# Designing a minibinder for a Pullulanibacillus DUF1934 protein

The target is a DUF1934 domain-containing protein from Pullulanibacillus.

Target sequence: MESQITVDIRLKSEMKAADMPLERTLLHTKGLLNIKDDVYYLRYQEEVEGVGSAHHTIKIKGDEALILRRGPVALRQPLKLGESLEGTYKSPVGNMQTVTHMNKCLVNWQGSKKSGYFVLGYQLSMQGQAIGQFTLTFKLREAKQ

Starting binder: NVYEKMTKAAKEIAEESNNEELLRLLLAIGDLVFFTLGRENPERQFDFFEKLAKKIVEKRKKQ

Predicted structure:
């Protein structure tokens, strides 16, 4: 079964680096949710002052996910629960290898209410340098026209 | 602009090590943090990045 829904997105992004306070941010935006055979594709844009438009795609299938960013910078980060996977970060200062270890992957979508949430939690390093634990919580609801 | 401030801070922090690879790494980490955590509070984002960058440099000096 395949569907496409315009959604309001409340994204909570949390980062915990060693010996630092938890950093939390919130983004409210609209995006597009496609659902096909229990695979979820979430797409949204973010206008970044001084940089331009960043385009985000989040794909989730079971205990696997993919984070894609395109625009002034590019990220391709595969994720699998319990595993360390390599990704690529492309920026003006060069291409960097990322490595993630995903430790949380939750999907709850209530089709009758056209609302739900996704949670992705992962440890991240770049070029071998540990950065911290990231937790992305997407609260989704069908957008009113 | 916070992005410009983060770039300047990374250069200053990396300058003491005279390490071009470290500079590129700090800038890339700054970009990733900036794009991941959003821009609701630019001064807080800059403070967070600056502290993170200094901790990374301190750890690498001990290696």
């Amino acid at each position: 079964m395949e569907s496409q829904i315009t959604v309001d997105i409340r994204l909570k992004s949390e980062m915990k680096a060693a010996d630092m306070p938890l950093e939390r941010t919130l983004l409210h935006t609209k995006g597009l949710l496609n659902i096909k055979d229990d695979v979820y594709y979430l797409r949204y844009q973010e206008e970044v002052e001084g940089v331009g438009s960043a385009h985000h795609t989040i794909k989730i299938k079971g205990d696997e996910a993919l984070i894609l960013r395109r625009g002034p910078v590019a990220l391709r980060q595969p994720l699998k629960l319990g595993e360390s996977l390599e990704g690529t970060y492309k920026s003006p200062v060069g291409n960097m290898q990322t490595v993630t270890h995903m430790n949380k992957c939750l999907v709850n979508w209530q089709g009758s209410k056209k609302s739900g949430y996704f949670v992705l939690g992962y440890q991240l390093s770049m070029q071998g340098q540990a950065i911290g634990q990231f937790t992305l919580t997407f609260k989704l609801r069908e957008a009113k026209q | 602009n916070v992005y410009e401030k983060m770039t300047k801070a990374a250069k200053e922090i990396a300058e003491e090590s005279n390490n071009e690879e470290l500079l590129r790494l700090l800038l890339a980490i700054g970009d990733l943090v900036f794009f991941t955590l959003g821009r609701e509070n630019p001064e807080r984002q800059f403070d967070f990045f600056e502290k993170l960058a200094k901790k990374i440099v301190e750890k690498r000096k001990k290696q």

Every structure and change in binding described here is a computer prediction, not a measurement.

## Helix 2 and the loop that follows it

Do the binder mutations Ala28Gly and Phe35Tyr reduce predicted affinity? No, it looks steady, and the starting design remains the current lead. Glycine gives up most of alanine's contact with target Tyr89, Met96 and Met126. Tyr35 keeps much of phenylalanine's hydrophobic seat, trading target Val51 for Arg69.

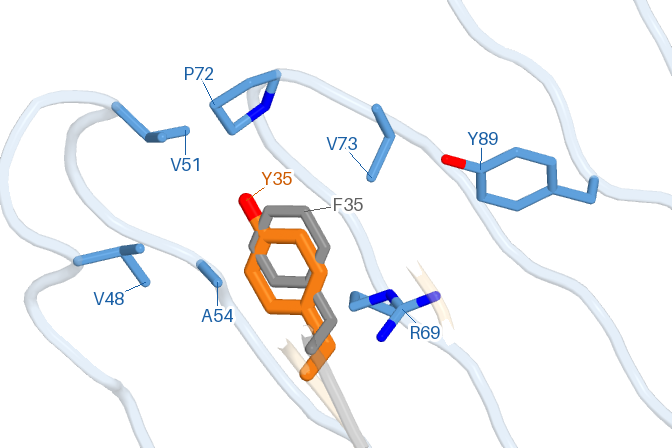
Phe35Tyr near target Val48, Val51, Arg69 and Val73, with the old side chain gray, the new one orange and target residues blue. In every panel, a dashed line is a polar contact in that particular model; the description keeps to bonds found in a majority of the models.

What is the net effect of Leu27Ile with Gln45Leu? A predicted gain in binding, so both mutations are carried forward. Ile27 rests against target Val93 as leucine did, and binder Arg24 now joins it. Leu45, in helix 3, makes no lasting target contact, so the interface offers only a thin explanation.

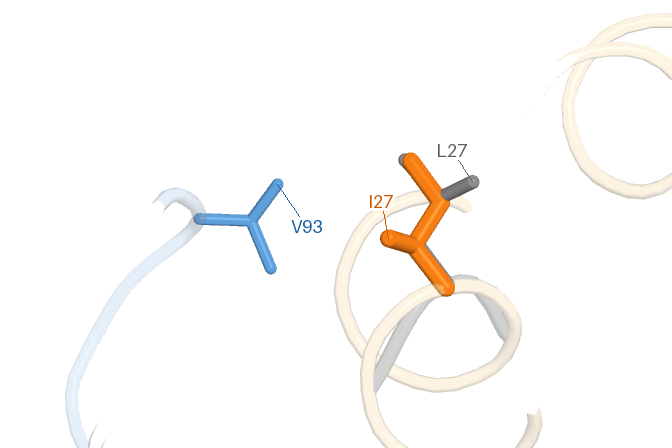
Leu27Ile beside target Val93.

What's the verdict on Leu25Val, Leu37Ile and Lys55Arg? Unfavourable, with weaker predicted binding. The shorter Val25 keeps target Gln127 but no longer reaches Met126 or Gln129. Ile37 still sits against target Ser13 and Met15, while Arg55 exchanges contact with target Asp19 for a hydrogen bond to Ala18's backbone. Lost packing at position 25 is one plausible cost.

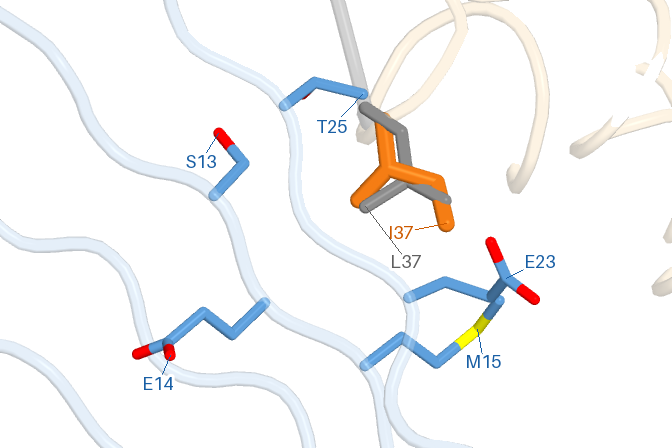
Leu37Ile among target Ser13, Met15, Glu23 and Thr25.

Do Val33Ile, Arg39Thr and Lys59Glu lower the modelled affinity? No, it seems to rise, and this design becomes the current lead. Ile33 keeps valine's contact with target Met15, perhaps filling the space better. Thr39 surrenders a salt bridge to target Glu46, which is apparently dispensable, and position 59 stays off the interface.

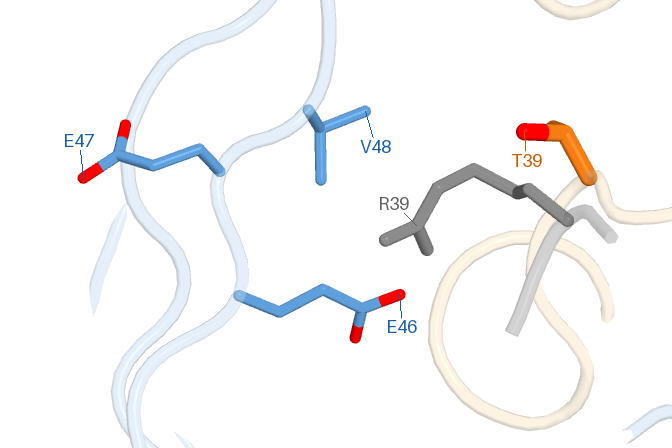
Arg39Thr near target Glu46, Glu47 and Val48.

What do Lys8Arg and Phe34Val do overall? They have no net effect on computed binding and are not kept. Position 8, in helix 1, lies away from the target. Val34 only grazes target Val48, where phenylalanine made proper contact, suggesting that the ring contributes little.

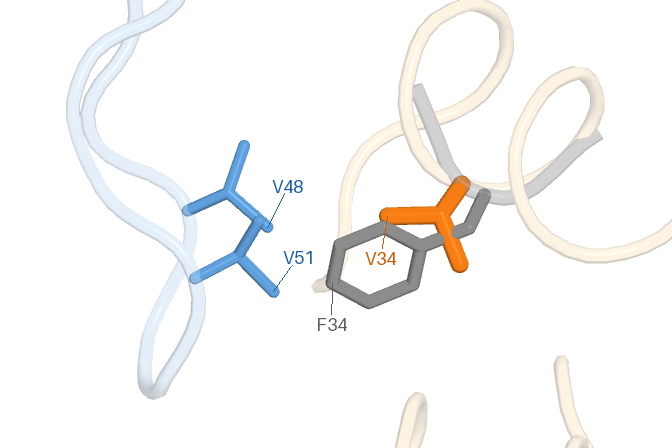
Phe34Val beside target Val48 and Val51.

## Around binder position 37

How do Leu25Trp and Leu37Glu fare? Poorly: predicted binding weakens. Trp25 keeps leucine's partners, but Glu37 leaves target Met15 and loses a backbone hydrogen bond to Thr25, bonding instead to target Ser13 and Tyr122. The binder shifts, and the new bonds may not repay the cost of putting a charge beside target Phe134.

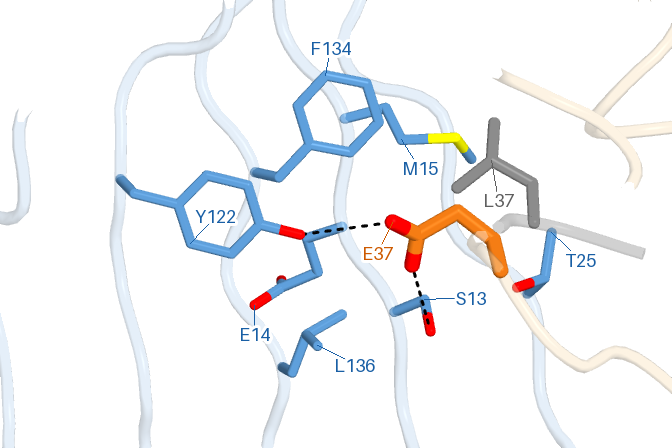
Leu37Glu among target Ser13, Met15, Tyr122 and Phe134.

Does pairing Leu37Thr with Gly38Asn reduce expected affinity? Yes, it seems to fall. Thr37 retains the backbone bond to target Thr25, and Asn38 adds a hydrogen bond to target Glu46. However, binder Ile33 loses target Met15, and binder Thr36 loses its bond to target Arg69. Threonine offers less hydrophobic surface, and replacing glycine may strain the loop.

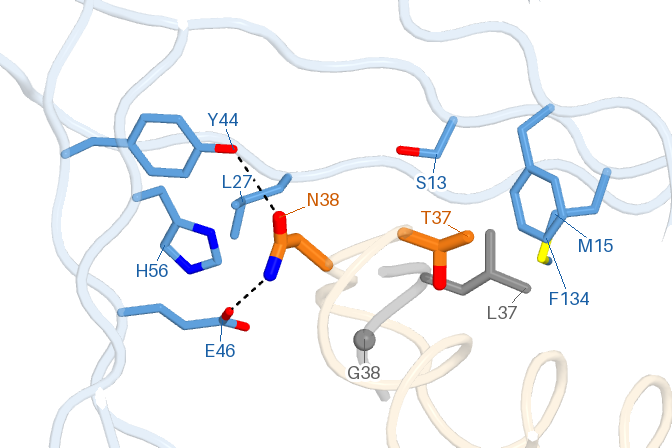
Leu37Thr and Gly38Asn near target Ser13, Met15, Glu46 and Phe134.

## Helix 3 and the face of helix 2

What is the net result of Arg44Ala with Leu52Ser? A large loss in predicted binding. Alanine cannot form arginine's salt bridge to target Glu23, and the small, polar serine hardly reaches target Met20, which leucine covered. Helix 3 loosens both an electrostatic and a hydrophobic hold, and either could matter.

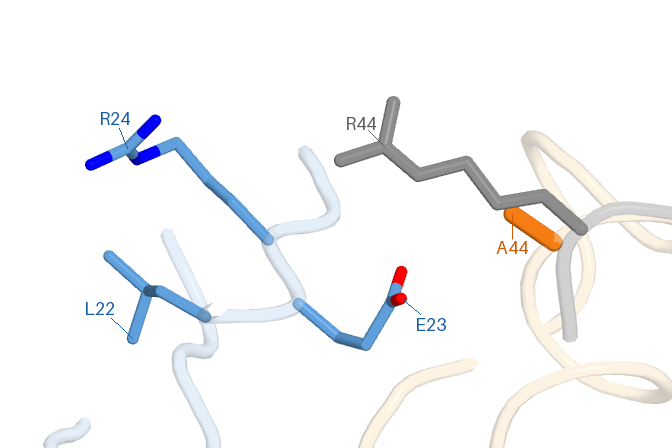
Arg44Ala near target Leu22, Glu23 and Arg24.

What's the call on Asp31Trp and Lys55Pro? Unfavourable, as modelled binding drops. Trp31 leaves target Tyr89 for Val51, Val73 and Pro92. Pro55 loses lysine's salt bridge to target Asp19 and its contact with Met20. Proline also lacks the backbone hydrogen that a helix needs, so it may distort helix 3.

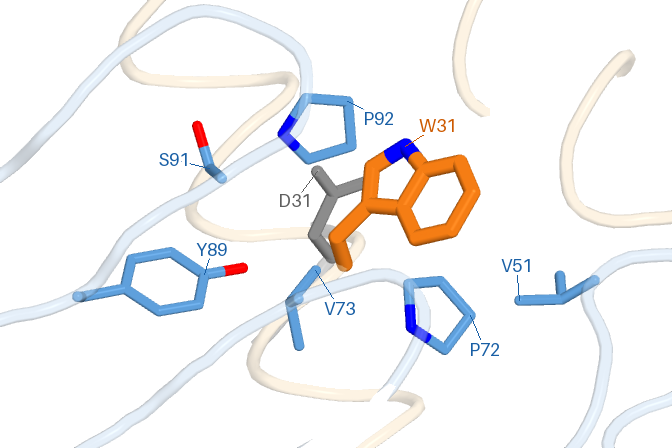
Asp31Trp among target Val51, Val73, Tyr89 and Pro92.

Do Leu45Ile and Leu52Phe cost any predicted affinity? No, it holds level, and the current lead stays. Position 45 remains peripheral. Phe52 keeps target Met20 and adds Ala17 and Ile131, while binder Glu40 loses some packing against target Thr25 and Leu26. The ring seems to fit without a net benefit.

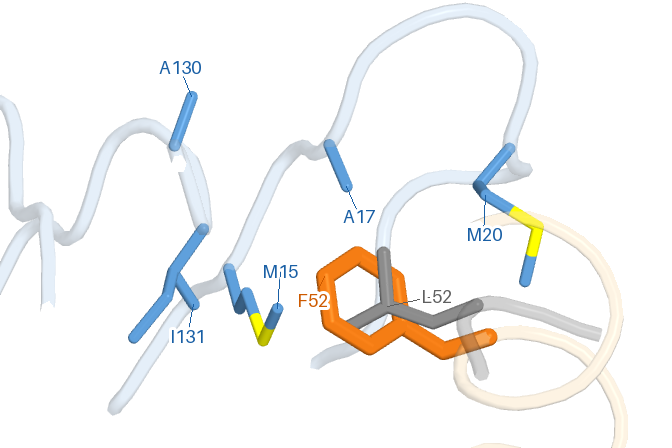
Leu52Phe among target Ala17, Met20 and Ile131.

## Binder position 32 and its neighbours

Where do Leu23Ala and Leu32Ile leave binding? Predicted to be stronger, and both enter the current lead. Position 23 has no stable target contact either way. Ile32 keeps target Tyr89 and Met126 but trades Leu124 and Phe134 for Leu75. Its backbone bond to target Tyr89 goes, and binder Asp31 gains a hydrogen bond there. The branched side chain may suit this hydrophobic pocket better, though it is not tested alone.

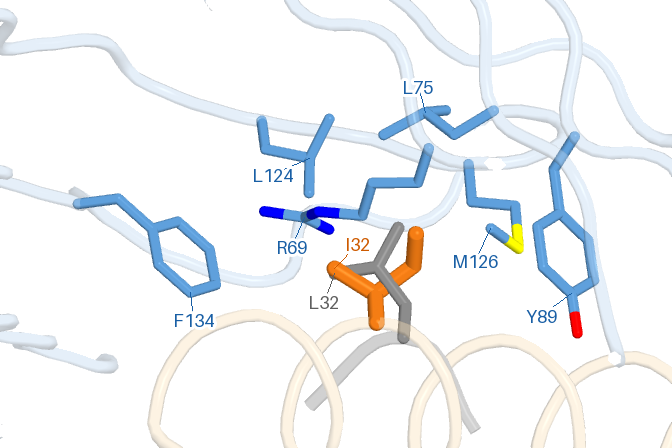
Leu32Ile among target Leu75, Tyr89, Leu124, Met126 and Phe134.

What's the verdict on Ile29Met and Phe34Met? Neutral: computed binding is about the same, so neither is adopted. Met29 still meets target Ile131, and Met34 still meets target Val48. A flexible hydrophobic chain appears adequate at both sites.

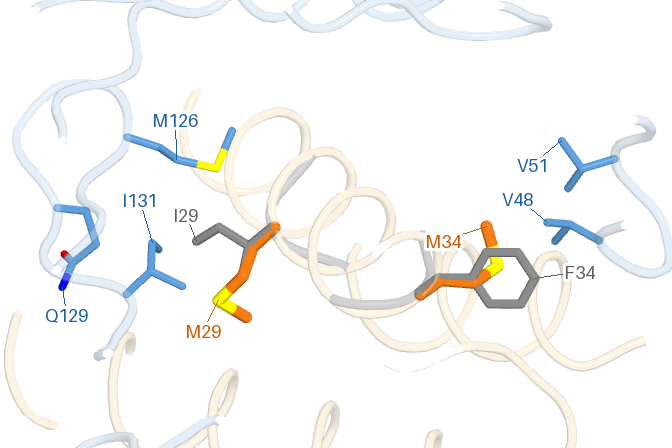
Ile29Met and Phe34Met near target Val48 and Ile131.

Do Ile32Lys and Glu40Asp weaken predicted affinity? Yes, sharply. Lys32 brings a positive charge into the hydrophobic pocket and close to target Arg69, which probably repels it. Asp40, one carbon shorter than glutamate, loses contact with target Thr25 and the hydrogen bond to Leu26's backbone.

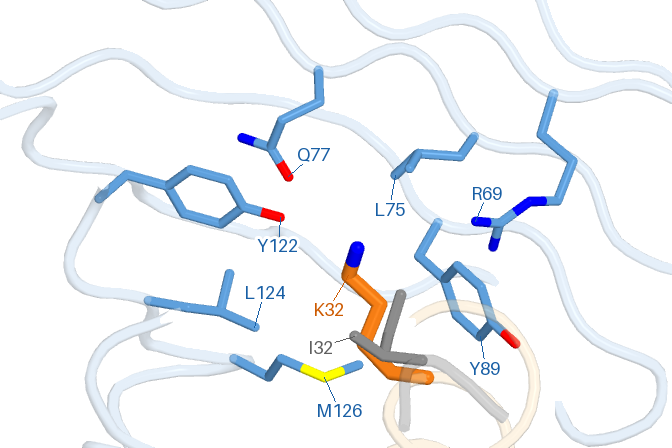
Ile32Lys among target Arg69, Leu75, Tyr89 and Met126.

What is the combined effect of Ile29Leu, Ile32His and Phe35Tyr? A large net loss in modelled binding. Leu29 keeps target Ile131 and adds Met126, and Tyr35 takes the same contacts as in the earlier neutral design. Suspicion therefore falls on His32, whose polar ring leaves target Leu75 and Tyr89 for Leu124 and Phe134.

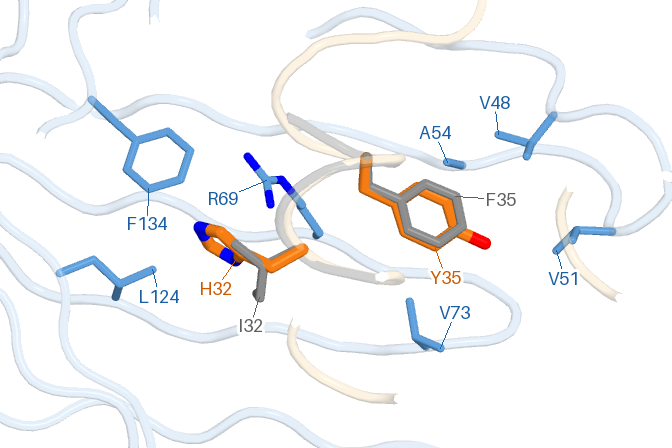
Phe35Tyr and Ile32His near target Val48, Arg69, Val73, Leu124 and Phe134.

## The end of helix 2

How do Thr7Val, Phe35Leu and Lys51Glu come out? Favourably: predicted binding improves, and all three join the current lead. Leu35 exchanges target Val51, Ala54 and Val73 for Leu75, and Glu51 sits more firmly against target Met20 than lysine did. Val7 is off the interface, but the binder's N-terminus now engages target Glu49 and Gly50. The smaller residue at 35 may let helix 1 settle closer.

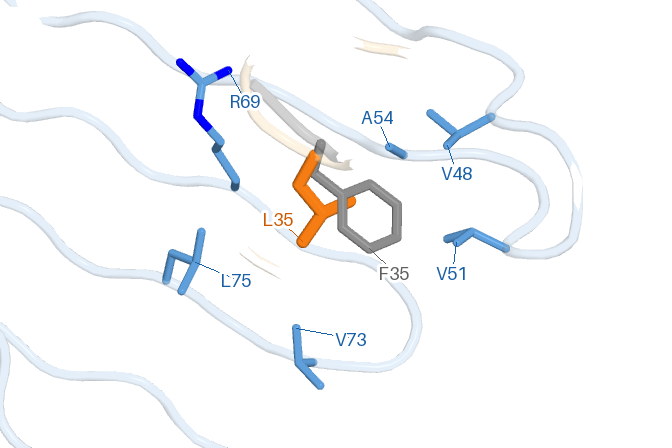
Phe35Leu among target Val51, Ala54, Val73 and Leu75.

Do Thr36Glu, Arg44Asn and Leu52Trp reduce expected affinity? Yes, it seems to decrease. Glu36 gains a salt bridge to target Arg69 and a hydrogen bond to Tyr122. But Asn44 loses the salt bridge to target Glu23, and the bulky Trp52 only brushes target Ala17 and Met20. The helix 3 losses may outweigh the new bonds.

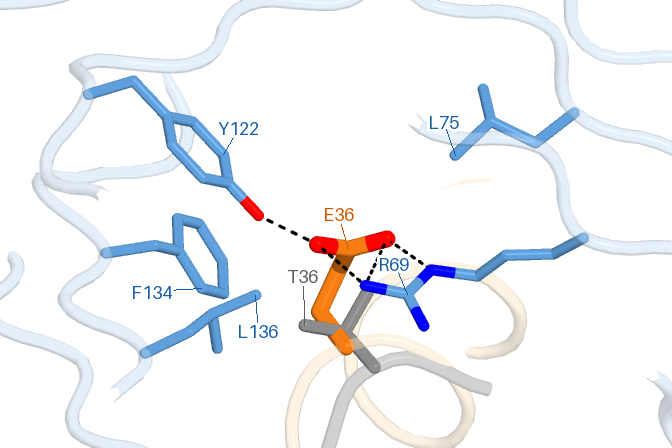
Thr36Glu among target Arg69, Tyr122 and Phe134.

What is the net effect of Ile32Asp, Leu35Glu and Arg44Ile? A large predicted loss in binding. Asp32 forms a salt bridge with target Arg69 but abandons Leu75, Leu124 and Met126. Glu35 also leaves target Leu75, Ile44 cannot pair with target Glu23, and the binder shifts. Even a complementary charge seems a poor substitute for hydrophobic packing in this pocket.

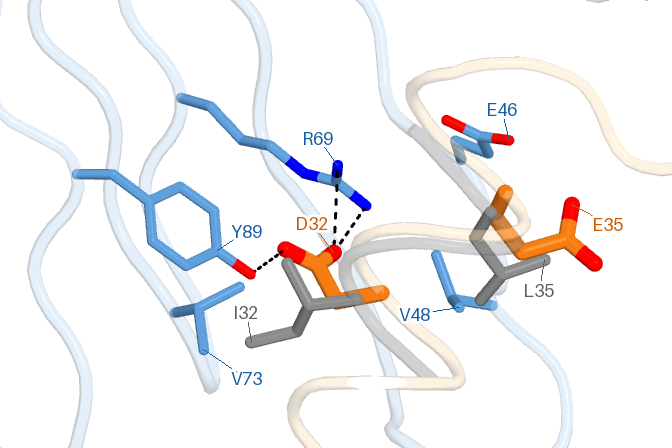
Ile32Asp and Leu35Glu near target Glu46, Arg69, Val73 and Tyr89, with the old binder laid onto the new pose.

What's the verdict on Leu25Trp with Leu37Tyr? Unfavourable, with far weaker predicted binding. Trp25 swaps target Met126 for Met96 and Gln127. Tyr37 leaves target Ser13, Met15 and Thr25 to reach Ile67, Tyr122, Phe134 and Leu136, while the binder's Val2 loses its hold on target Glu49. The larger rings may push the binder out of its preferred seat.

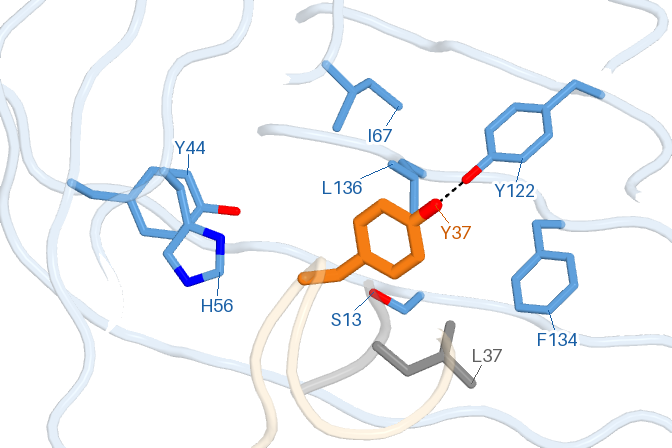
Leu37Tyr among target Ser13, Ile67, Tyr122, Phe134 and Leu136, with the old binder laid onto the new pose.

## The whole interface

The best design carries Thr7Val, Leu23Ala, Leu27Ile, Leu32Ile, Val33Ile, Phe35Leu, Arg39Thr, Gln45Leu, Lys51Glu and Lys59Glu. It is predicted to bind far better than the starting binder, with a confidently modelled interface.

Final binder: NVYEKMVKAAKEIAEESNNEELARLLIAIGDIIFLTLGTENPERLFDFFEELAKKIVEERKKQ

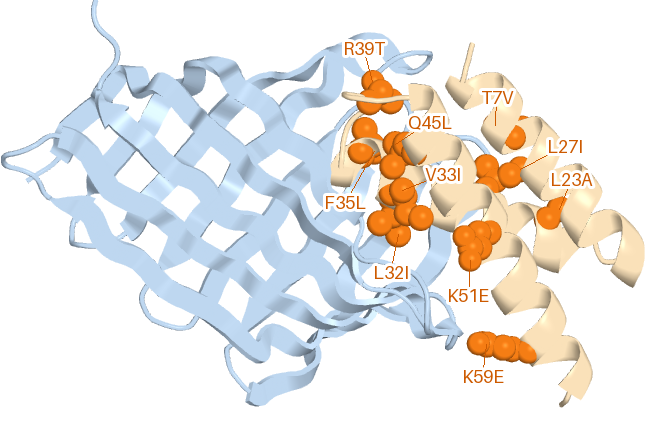
The final complex, with the target pale blue, the binder pale orange and side chains that differ from the start as orange spheres.

Because the mutations come in groups, the lessons for single positions are inferences. The predictions favour a hydrophobic face on binder helix 2: Ile32 against target Leu75, Leu124 and Met126, Leu35 beside target Leu75, and Ile33 against target Met15. Leucine is preferred at binder positions 25 and 37, although every change at 25 comes with one at 37. Binder positions 29 and 34 accept other hydrophobic residues.

Around this core, the predictions favour keeping the binder's polar anchors: Arg44 with target Glu23, Lys55 with target Asp19, Glu40 with the backbone of target Leu26, and Asp31 with target Tyr89. Leucine or phenylalanine at binder position 52 covers target Met20.

The changes to avoid are charged or polar side chains at binder position 32, replacements for Leu37 or Arg44, and proline within helix 3. New salt bridges to target Arg69 do not rescue designs that give up these established contacts.